Binding a mixed surface on translation initiation factor IF-2

This site on bacterial translation initiation factor IF-2 mixes exposed nonpolar side chains with charged ones across strands and loops. A binder must cover the greasy patches without burying charges that have no partner. Every binding effect here should be read as a prediction from modeled structures, with nothing measured.

Target sequence: MEIRLYSVIYKAIEEVRDAMEGMLSPEIKEEITGTAEVLQTYHISKVGTIAGCMVREGRIKRGSKVRLIRDGIVVYTGDLASLKRFKDDVKDVVAGYECGLSIAGYNDVRVGDMVEGFEEVEVKKTLSAANTPS

Starting antibody Fv: VH: QVQLVQSGAEVKKPGASVKVSCKASGYTFTNYDIHWVRQAPGQGLEWMGYIMPKSGYIKYNEKFKGKATMTSDTSASTAYMELSSLRSDDTAVYYCARRLFMEGAMDYWGQGTTVTVSS VL: DIVMTQSPSTLSASVGDRVTITCKASQSISKALAWYQQKPGKAPKLLISDASDLQSGVPSRFSGSGSGTEFTLTISSLQPDDFATYFCQQGYVPPFTFGQGTKLEIK

A model of the two together, with the target as the first chain:
Amino acid sequence: MEIRLYSVIYKAIEEVRDAMEGMLSPEIKEEITGTAEVLQTYHISKVGTIAGCMVREGRIKRGSKVRLIRDGIVVYTGDLASLKRFKDDVKDVVAGYECGLSIAGYNDVRVGDMVEGFEEVEVKKTLSAANTPS
Amino acid sequence: QVQLVQSGAEVKKPGASVKVSCKASGYTFTNYDIHWVRQAPGQGLEWMGYIMPKSGYIKYNEKFKGKATMTSDTSASTAYMELSSLRSDDTAVYYCARRLFMEGAMDYWGQGTTVTVSS
Amino acid sequence: DIVMTQSPSTLSASVGDRVTITCKASQSISKALAWYQQKPGKAPKLLISDASDLQSGVPSRFSGSGSGTEFTLTISSLQPDDFATYFCQQGYVPPFTFGQGTKLEIK
């Protein structure tokens, strides 16, 4: 399954939601920060599943939102629960580096999954240029 | 108790191969990666690579690509390293050790396997 | 590859001495530094992980410090059992390179 086809359907749903929310709140945009490939999973009692990953593009940031993509399909969207290099929680991990991560409330991470990190940012509405020179 | 028990010493001729085993006990084998380290006589320690036992993913030190082949058998809780086309400068003690992925350091080591390559 | 350089290569000291071994990385490795002790004919034994975290069962006379590129292992009062070779290792990025070792000899 091509990730592009799946993304088009997902994007259409998001655009409808975004339009409705924009009428009630500030504009919110997603900025993709990076992707990581799951190389192995580790199951730790009472903690759940830790994914051993390689960051392939960009960076994965602590506290970001993530999409878990399996076979071109987004199977979960949620929050990154932990991001580690060594014992320490880190702020981010850039492409070319390995990391351990966990996803809040989701333990069915599998080898070969892609973790896509993103952030939501507020942007200014821009209404002025088209409306002013009448 | 955590233990890593390696196979016994080997004496080989140049051009031969050797397969060293590392049997783990006292912990869940798939929760830790297995690293391999060599130490030539009178020399320091040299990291060779690791295997993630559950997926079979391997990260080799580029120096040992083509020389070393790492595998594991999760049903036997055993990691293996095969050295091919042996030369006299492959004479060393070969250690296995475990490390929690992205955590700390290699906390338990095997006793070492001496491989001697002589004509 | 990150080069790990230990100093000194050989250290002679007496029982009761305070000794310091230094490990320098060719680039920052944050706190991803481990110290090992190796006695002749034995496997290395982990002393310290993450630059300063003492492993369970390791005597409190051992301590580690540092971050970035410079790290130290200190033995506050040398004991006869501490005669060994000491190695540092970076765990930041593969290949996980070791320092060349410091042989600690008792005078």
């Amino acid at each position: 399954m091509e990730i592009r086809l799946y993304s088009v359907i997902y994007k259409a749903i998001e655009e409808v939601r975004d339009a409705m929310e924009g009428m009630l709140s500030p504009e919110i945009k997603e900025e993709i920060t990076g992707t990581a490939e799951v190389l192995q999973t580790y199951h730790i009692s009472k903690v759940g599943t830790i994914a051993g990953c390689m960051v392939r593009e960009g960076r994965i940031k602590r506290g970001s939102k993530v999409r878990l993509i399996r076979d071109g399909i987004v199977v979960y969207t949620g929050d990154l629960a932990s991001l580690k290099r060594f014992k320490d929680d880190v702020k981010d991990v850039v492409a070319g580096y390995e990391c351990g991560l966990s996803i809040a409330g989701y333990n069915d991470v599998r080898v070969g999954d892609m973790v896509e990190g993103f952030e939501e940012v507020e942007v200014k509405k821009t209404l002025s240029a088209a409306n002013t020179p009448s | 108790q955590v233990q890593l028990v390696q196979s016994g010493a080997e004496v080989k001729k140049p051009g031969a191969s050797v397969k060293v085993s590392c049997k783990a006990s006292g912990y869940t084998f798939t929760n830790y990666d297995i690293h391999w380290v060599r130490q030539a006589p009178g020399q320091g320690l040299e990291w060779m690579g690791y295997i993630m036992p559950k997926s079979g993913y391997i990260k080799y030190n580029e120096k040992f690509k083509g020389k070393a082949t790492m595998t594991s058998d999760t049903s036997a809780s055993t990691a293996y390293m095969e050295l091919s086309s042996l030369r006299s400068d492959d004479t060393a003690v070969y250690y296995c050790a475990r490390r929690l992925f992205m955590e700390g350091a290699m906390d338990y080591w095997g006793q070492g396997t001496t491989v001697t390559v002589s004509s | 590859d990150i080069v790990m350089t230990q100093s000194p290569s050989t250290l002679s000291a007496s029982v009761g001495d305070r000794v310091t071994i230094t490990c320098k990385a060719s680039q920052s490795i944050s706190k991803a530094l481990a110290w090992y002790q190796q006695k002749p004919g034995k496997a290395p034994k982990l002393l310290i992980s993450d630059a300063s975290d003492l492993q369970s069962g390791v005597p409190s006379r051992f301590s580690g410090s540092g971050s970035g590129t410079e790290f130290t292992l200190t033995i506050s009062s040398l004991q006869p059992d501490d005669f060994a070779t000491y190695f540092c290792q970076q765990g930041y990025v593969p290949p996980f390179t070791f320092g060349q070792g410091t042989k600690l000899e008792i005078k």

Numbering is sequential along each chain. Binder residues are marked heavy or light, and all others are the target's. Initially, heavy CDR-H2 lay against L39 and Q40, heavy CDR-H3 reached from Y42 to K87, and the light chain met R85, F86, K87 and Y97.

The first variant, heavy Y57->W, changed a CDR-H2 tyrosine resting on L39. It was predicted to bind more strongly and became the parent sequence. The tryptophan reached M54 as well, and heavy R99 gained a salt bridge to E98, so the benefit may have come from the interface resettling as much as from the ring.

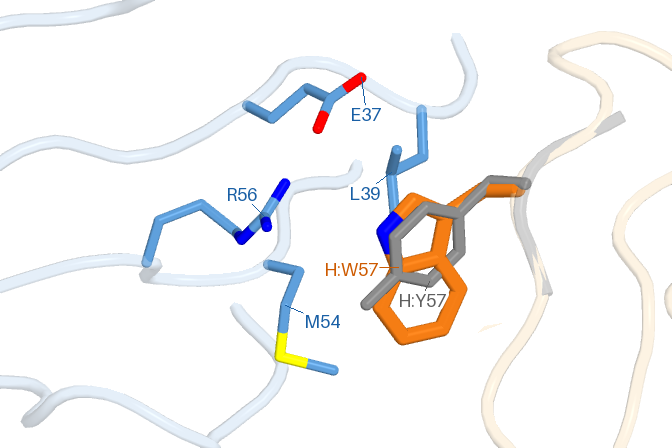
Heavy Y57->W, old side chain gray and new orange, with target E37, L39, M54 and R56 in blue. The close-ups each come from a single predicted structure, whose polar contacts are dashed; a bond that most other predictions lack is treated as absent in the text.

Heavy L100->D changed a CDR-H3 leucine that grazed Y42. By the model's reckoning, this was a far weaker binder than the parent sequence. No reliable binding arrangement emerged; burying a charge beside the aromatic ring may have been too costly.

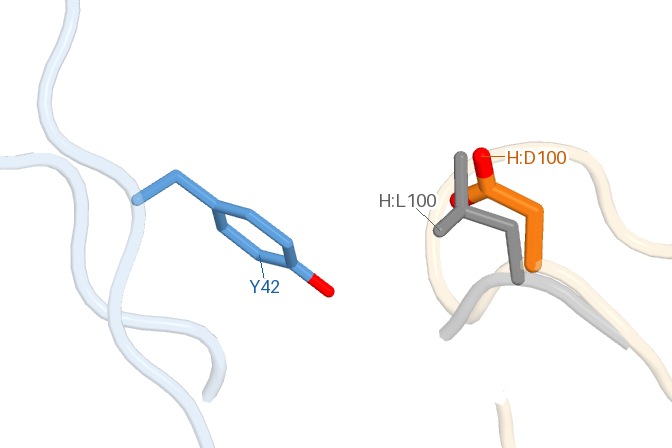
Heavy L100->D, overlaid on the parent's pose, beside target Y42.

Heavy L100->T replaced the same leucine near Y42 with a small polar residue. The change sharply decreased predicted affinity. Placement was again uncertain, and since threonine is uncharged, lost hydrophobic bulk could explain both results.

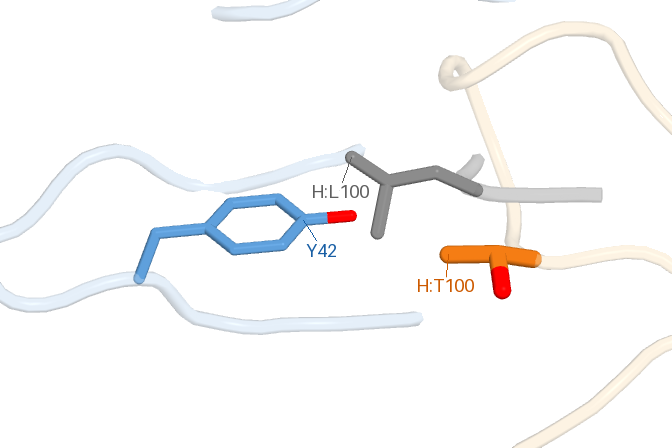
Heavy L100->T beside target Y42.

Heavy S55->M + light V93->W enlarged residues touching L39 and Y97, respectively. The computed effect was highly unfavorable for binding. The complex could not be modeled with confidence; crowding was plausible, but neither mutation could be blamed alone.

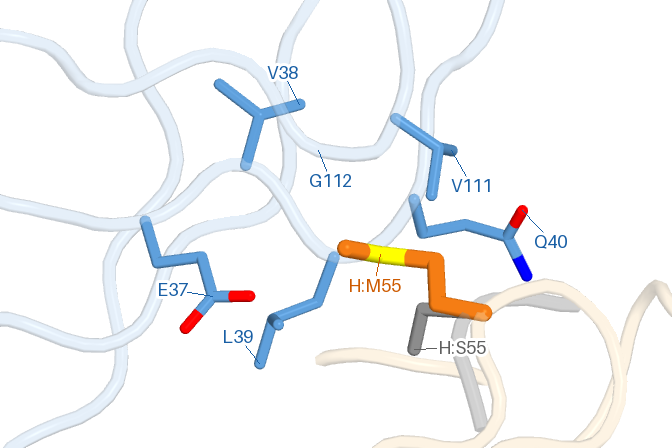
Heavy S55->M, overlaid on the parent's pose, near target L39, Q40 and V111.

Heavy F101->N changed the CDR-H3 ring lying across L39, G52, C53 and E98. This variant was expected to bind much less strongly. It had no dependable placement. Glycine leaves room on a strand's surface for a flat ring, and a small amide likely could not fill that space.

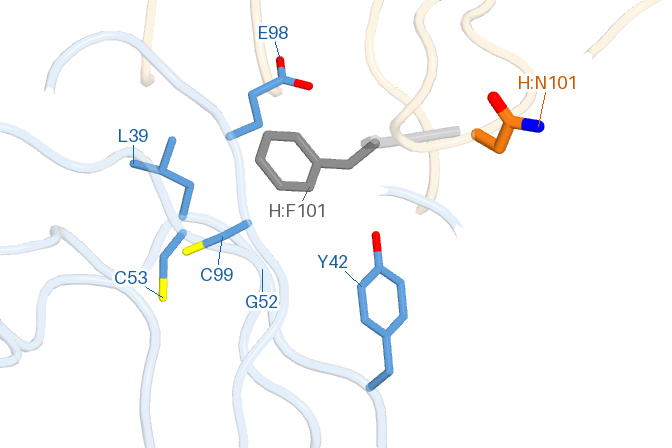
Heavy F101->N, overlaid on the parent's pose, near target L39, G52, C53 and E98.

Light G91->Y put a ring in CDR-L3, where glycine had scarcely reached F86. The model rated it a stronger binder, and it was carried forward. The tyrosine lay against F86, while heavy L100, heavy F101 and heavy M102 gained contacts with Y42. Aromatic packing at both places probably contributed.

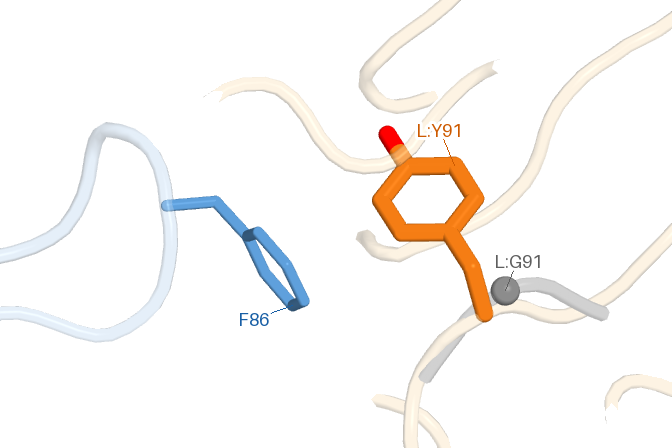
Light G91->Y beside target F86.

Light V93->L + light P94->W changed a valine on Y97 and a proline brushing G96. The pair greatly decreased expected affinity. Leucine kept Y97 and tryptophan reached M54 and E98, but heavy S55 lost its hydrogen bond to the L39 backbone. Added bulk or the loss of proline's rigidity may have disturbed the fit.

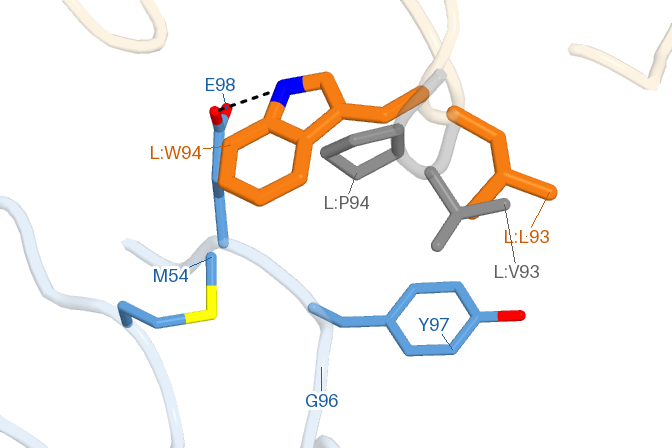
Light V93->L + light P94->W with target M54, G96, Y97 and E98.

Heavy M52->V + heavy W57->Y shortened a methionine touching L39 and Q40 and restored tyrosine where tryptophan now met L39, M54 and R56. The predicted effect on binding was favorable, and both mutations joined the parent sequence. Valine kept L39, tyrosine kept L39 and M54, and light D50 gained a salt bridge to K87. Because tryptophan had earlier beaten tyrosine, compact valine may have helped, though it was never tested alone.

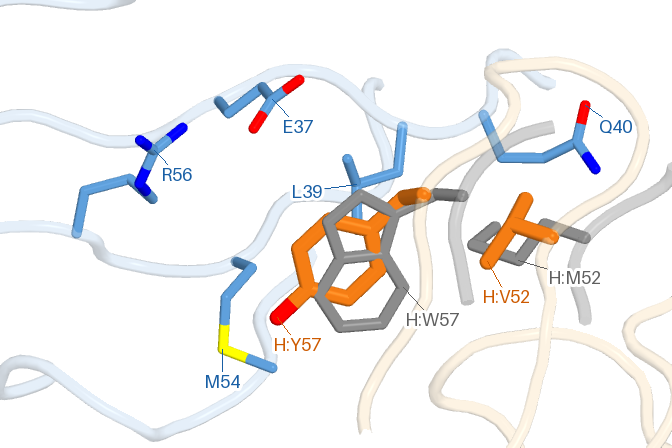
Heavy M52->V + heavy W57->Y with target L39, Q40, M54 and R56.

Heavy K54->H + light D50->Y replaced a lysine against Q40 and V111 and the aspartate paired with K87. The variant was predicted to bind about as strongly and was not kept. Histidine hydrogen-bonded to Q40, while tyrosine met F86 and K87 and hydrogen-bonded to D88, perhaps offsetting the lost salt bridge.

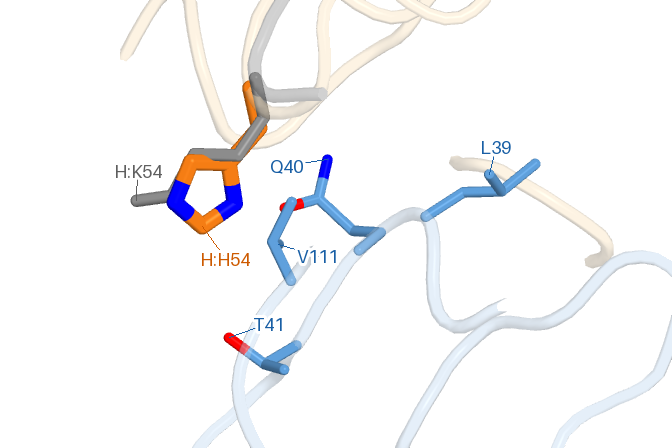
Heavy K54->H near target Q40, T41 and V111.

Heavy V52->Y enlarged the valine on L39. As modeled, this was a far weaker binder. Tyrosine touched L39 and Q40, but heavy F101 lost L39, the light D50 salt bridge broke, and heavy D33 approached the like-charged E98. A rigid ring apparently shifted the binder where valine or flexible methionine had fitted.

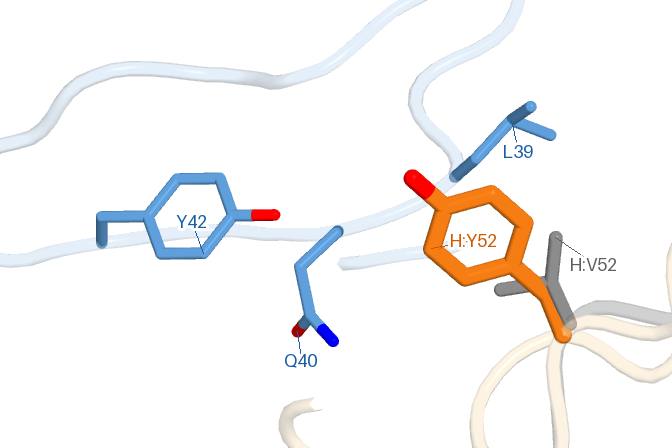
Heavy V52->Y near target L39, Q40 and Y42.

Heavy Y57->A removed the ring contacting L39 and M54. The change hardly altered predicted affinity, and tyrosine stayed. Alanine still touched L39, while heavy Y50 settled against E98 and heavy S55 against V111. With these neighbors compensating, the ring seemed dispensable in this parent sequence.

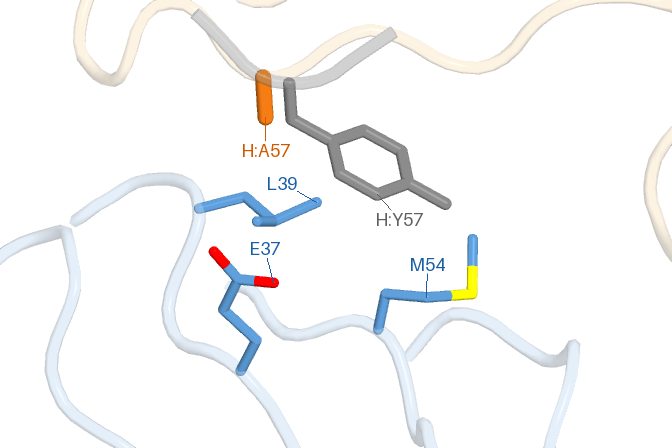
Heavy Y57->A near target E37, L39 and M54.

Heavy N31->D + heavy L100->W + heavy M106->L changed a CDR-H1 asparagine skimming Q40 and Y42, the leucine on Y42, and a methionine without lasting target contact. The computed effect was favorable for binding, and all three were retained. Tryptophan covered Y42, while the other two remained peripheral. Heavy K54 gained a hydrogen bond to T41, and heavy M102 reached K84. A larger hydrophobe on Y42 fitted the earlier aspartate and threonine results, but the credit could not be divided.

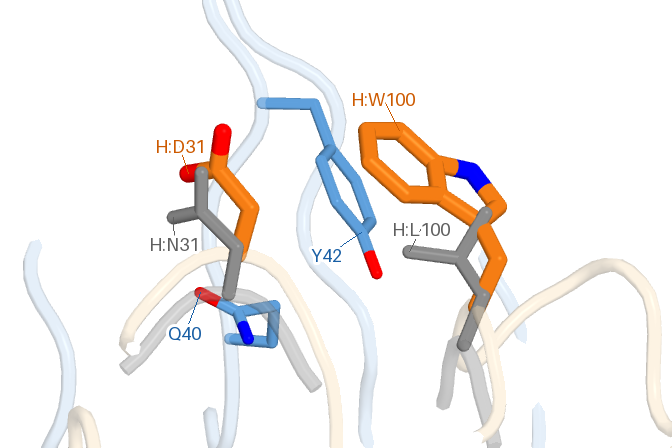
Heavy N31->D + heavy L100->W with target Q40 and Y42.

Light D50->Q neutralized a CDR-L2 aspartate that by now only grazed K87. The model judged it about as good a binder, so the parent sequence stood. Glutamine merely brushed F86 and D88. The charge probably mattered little because light D53 was now paired with K87.

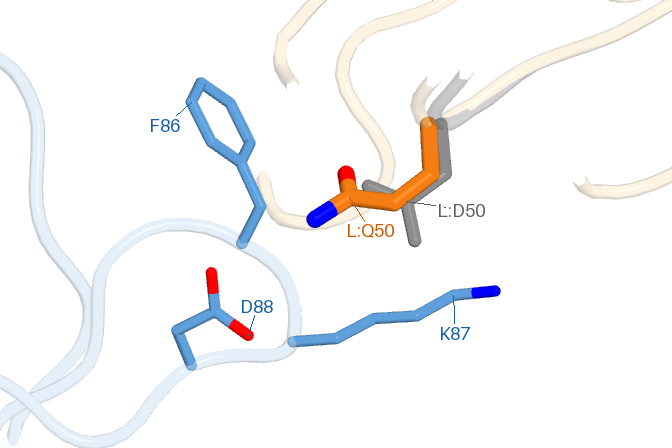
Light D50->Q near target F86, K87 and D88.

Heavy K54->Y replaced the lysine that lay on Q40 and V111 and hydrogen-bonded to T41. This decreased predicted affinity. Tyrosine preserved the packing but not the hydrogen bond, and the light D53 salt bridge also disappeared. Polar contact may have mattered here, since histidine in the earlier, tolerated pair had also made a hydrogen bond.

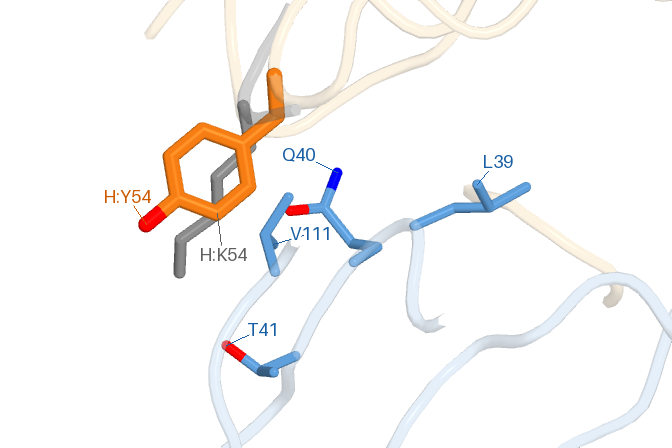
Heavy K54->Y near target Q40, T41 and V111.

Heavy Y57->R + heavy M102->W + heavy G104->F changed the tyrosine on L39, a methionine among K84, F86, C99 and G100, and a glycine just reaching F86. The modeled effect was strongly unfavorable for binding. Arginine formed a salt bridge with E37, but tryptophan moved toward G52 and E98, and phenylalanine found no steady partner. The two rings may have displaced CDR-H3, although no mutation was isolated.

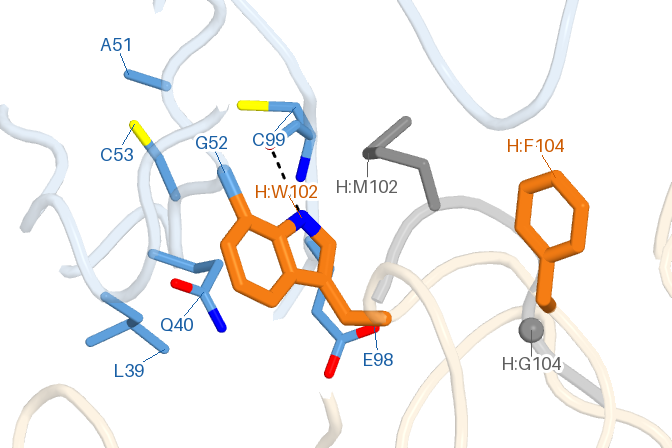
Heavy M102->W + heavy G104->F, with the parent overlaid on the new pose, near target G52, E98 and C99.

The best design overall, predicted to bind far better than the start, carried heavy N31->D + heavy M52->V + heavy L100->W + heavy M106->L + light G91->Y.

Final sequence: VH: QVQLVQSGAEVKKPGASVKVSCKASGYTFTDYDIHWVRQAPGQGLEWMGYIVPKSGYIKYNEKFKGKATMTSDTSASTAYMELSSLRSDDTAVYYCARRWFMEGALDYWGQGTTVTVSS VL: DIVMTQSPSTLSASVGDRVTITCKASQSISKALAWYQQKPGKAPKLLISDASDLQSGVPSRFSGSGSGTEFTLTISSLQPDDFATYFCQQYYVPPFTFGQGTKLEIK

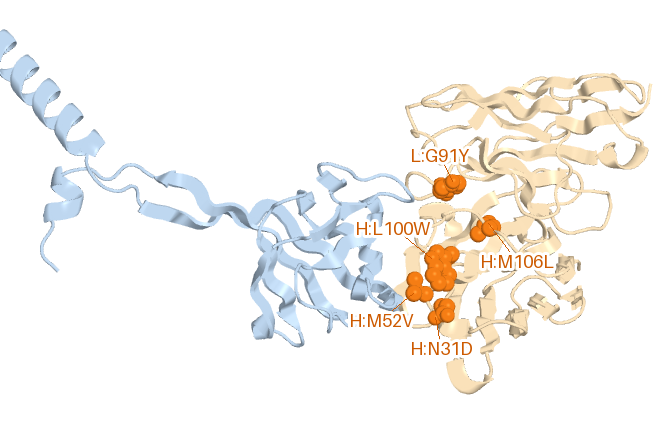
The final complex, target pale blue and binder pale orange, with side chains that differ from the start as orange spheres.

The predictions favored a hydrophobic CDR-H3 center: a large nonpolar residue at heavy 100 on Y42, phenylalanine at heavy 101 over G52 and C53, and flexible methionine at heavy 102. Around it they favored an aromatic at light 91 against F86 and compact valine at heavy 52 on L39. Polar partners completed the preferred interface, with heavy K54 bonding to T41, heavy S55 to the L39 backbone, heavy Y50 and heavy R99 to E98, and light D53 to K87. Heavy 57 and light 50 tolerated change. The predictions disfavored small polar residues at heavy 100 and heavy 101, tyrosine at heavy 52 or heavy 54, and the combinations that added bulk at heavy 55, light 93, light 94, heavy 102 or heavy 104, even where new contacts formed.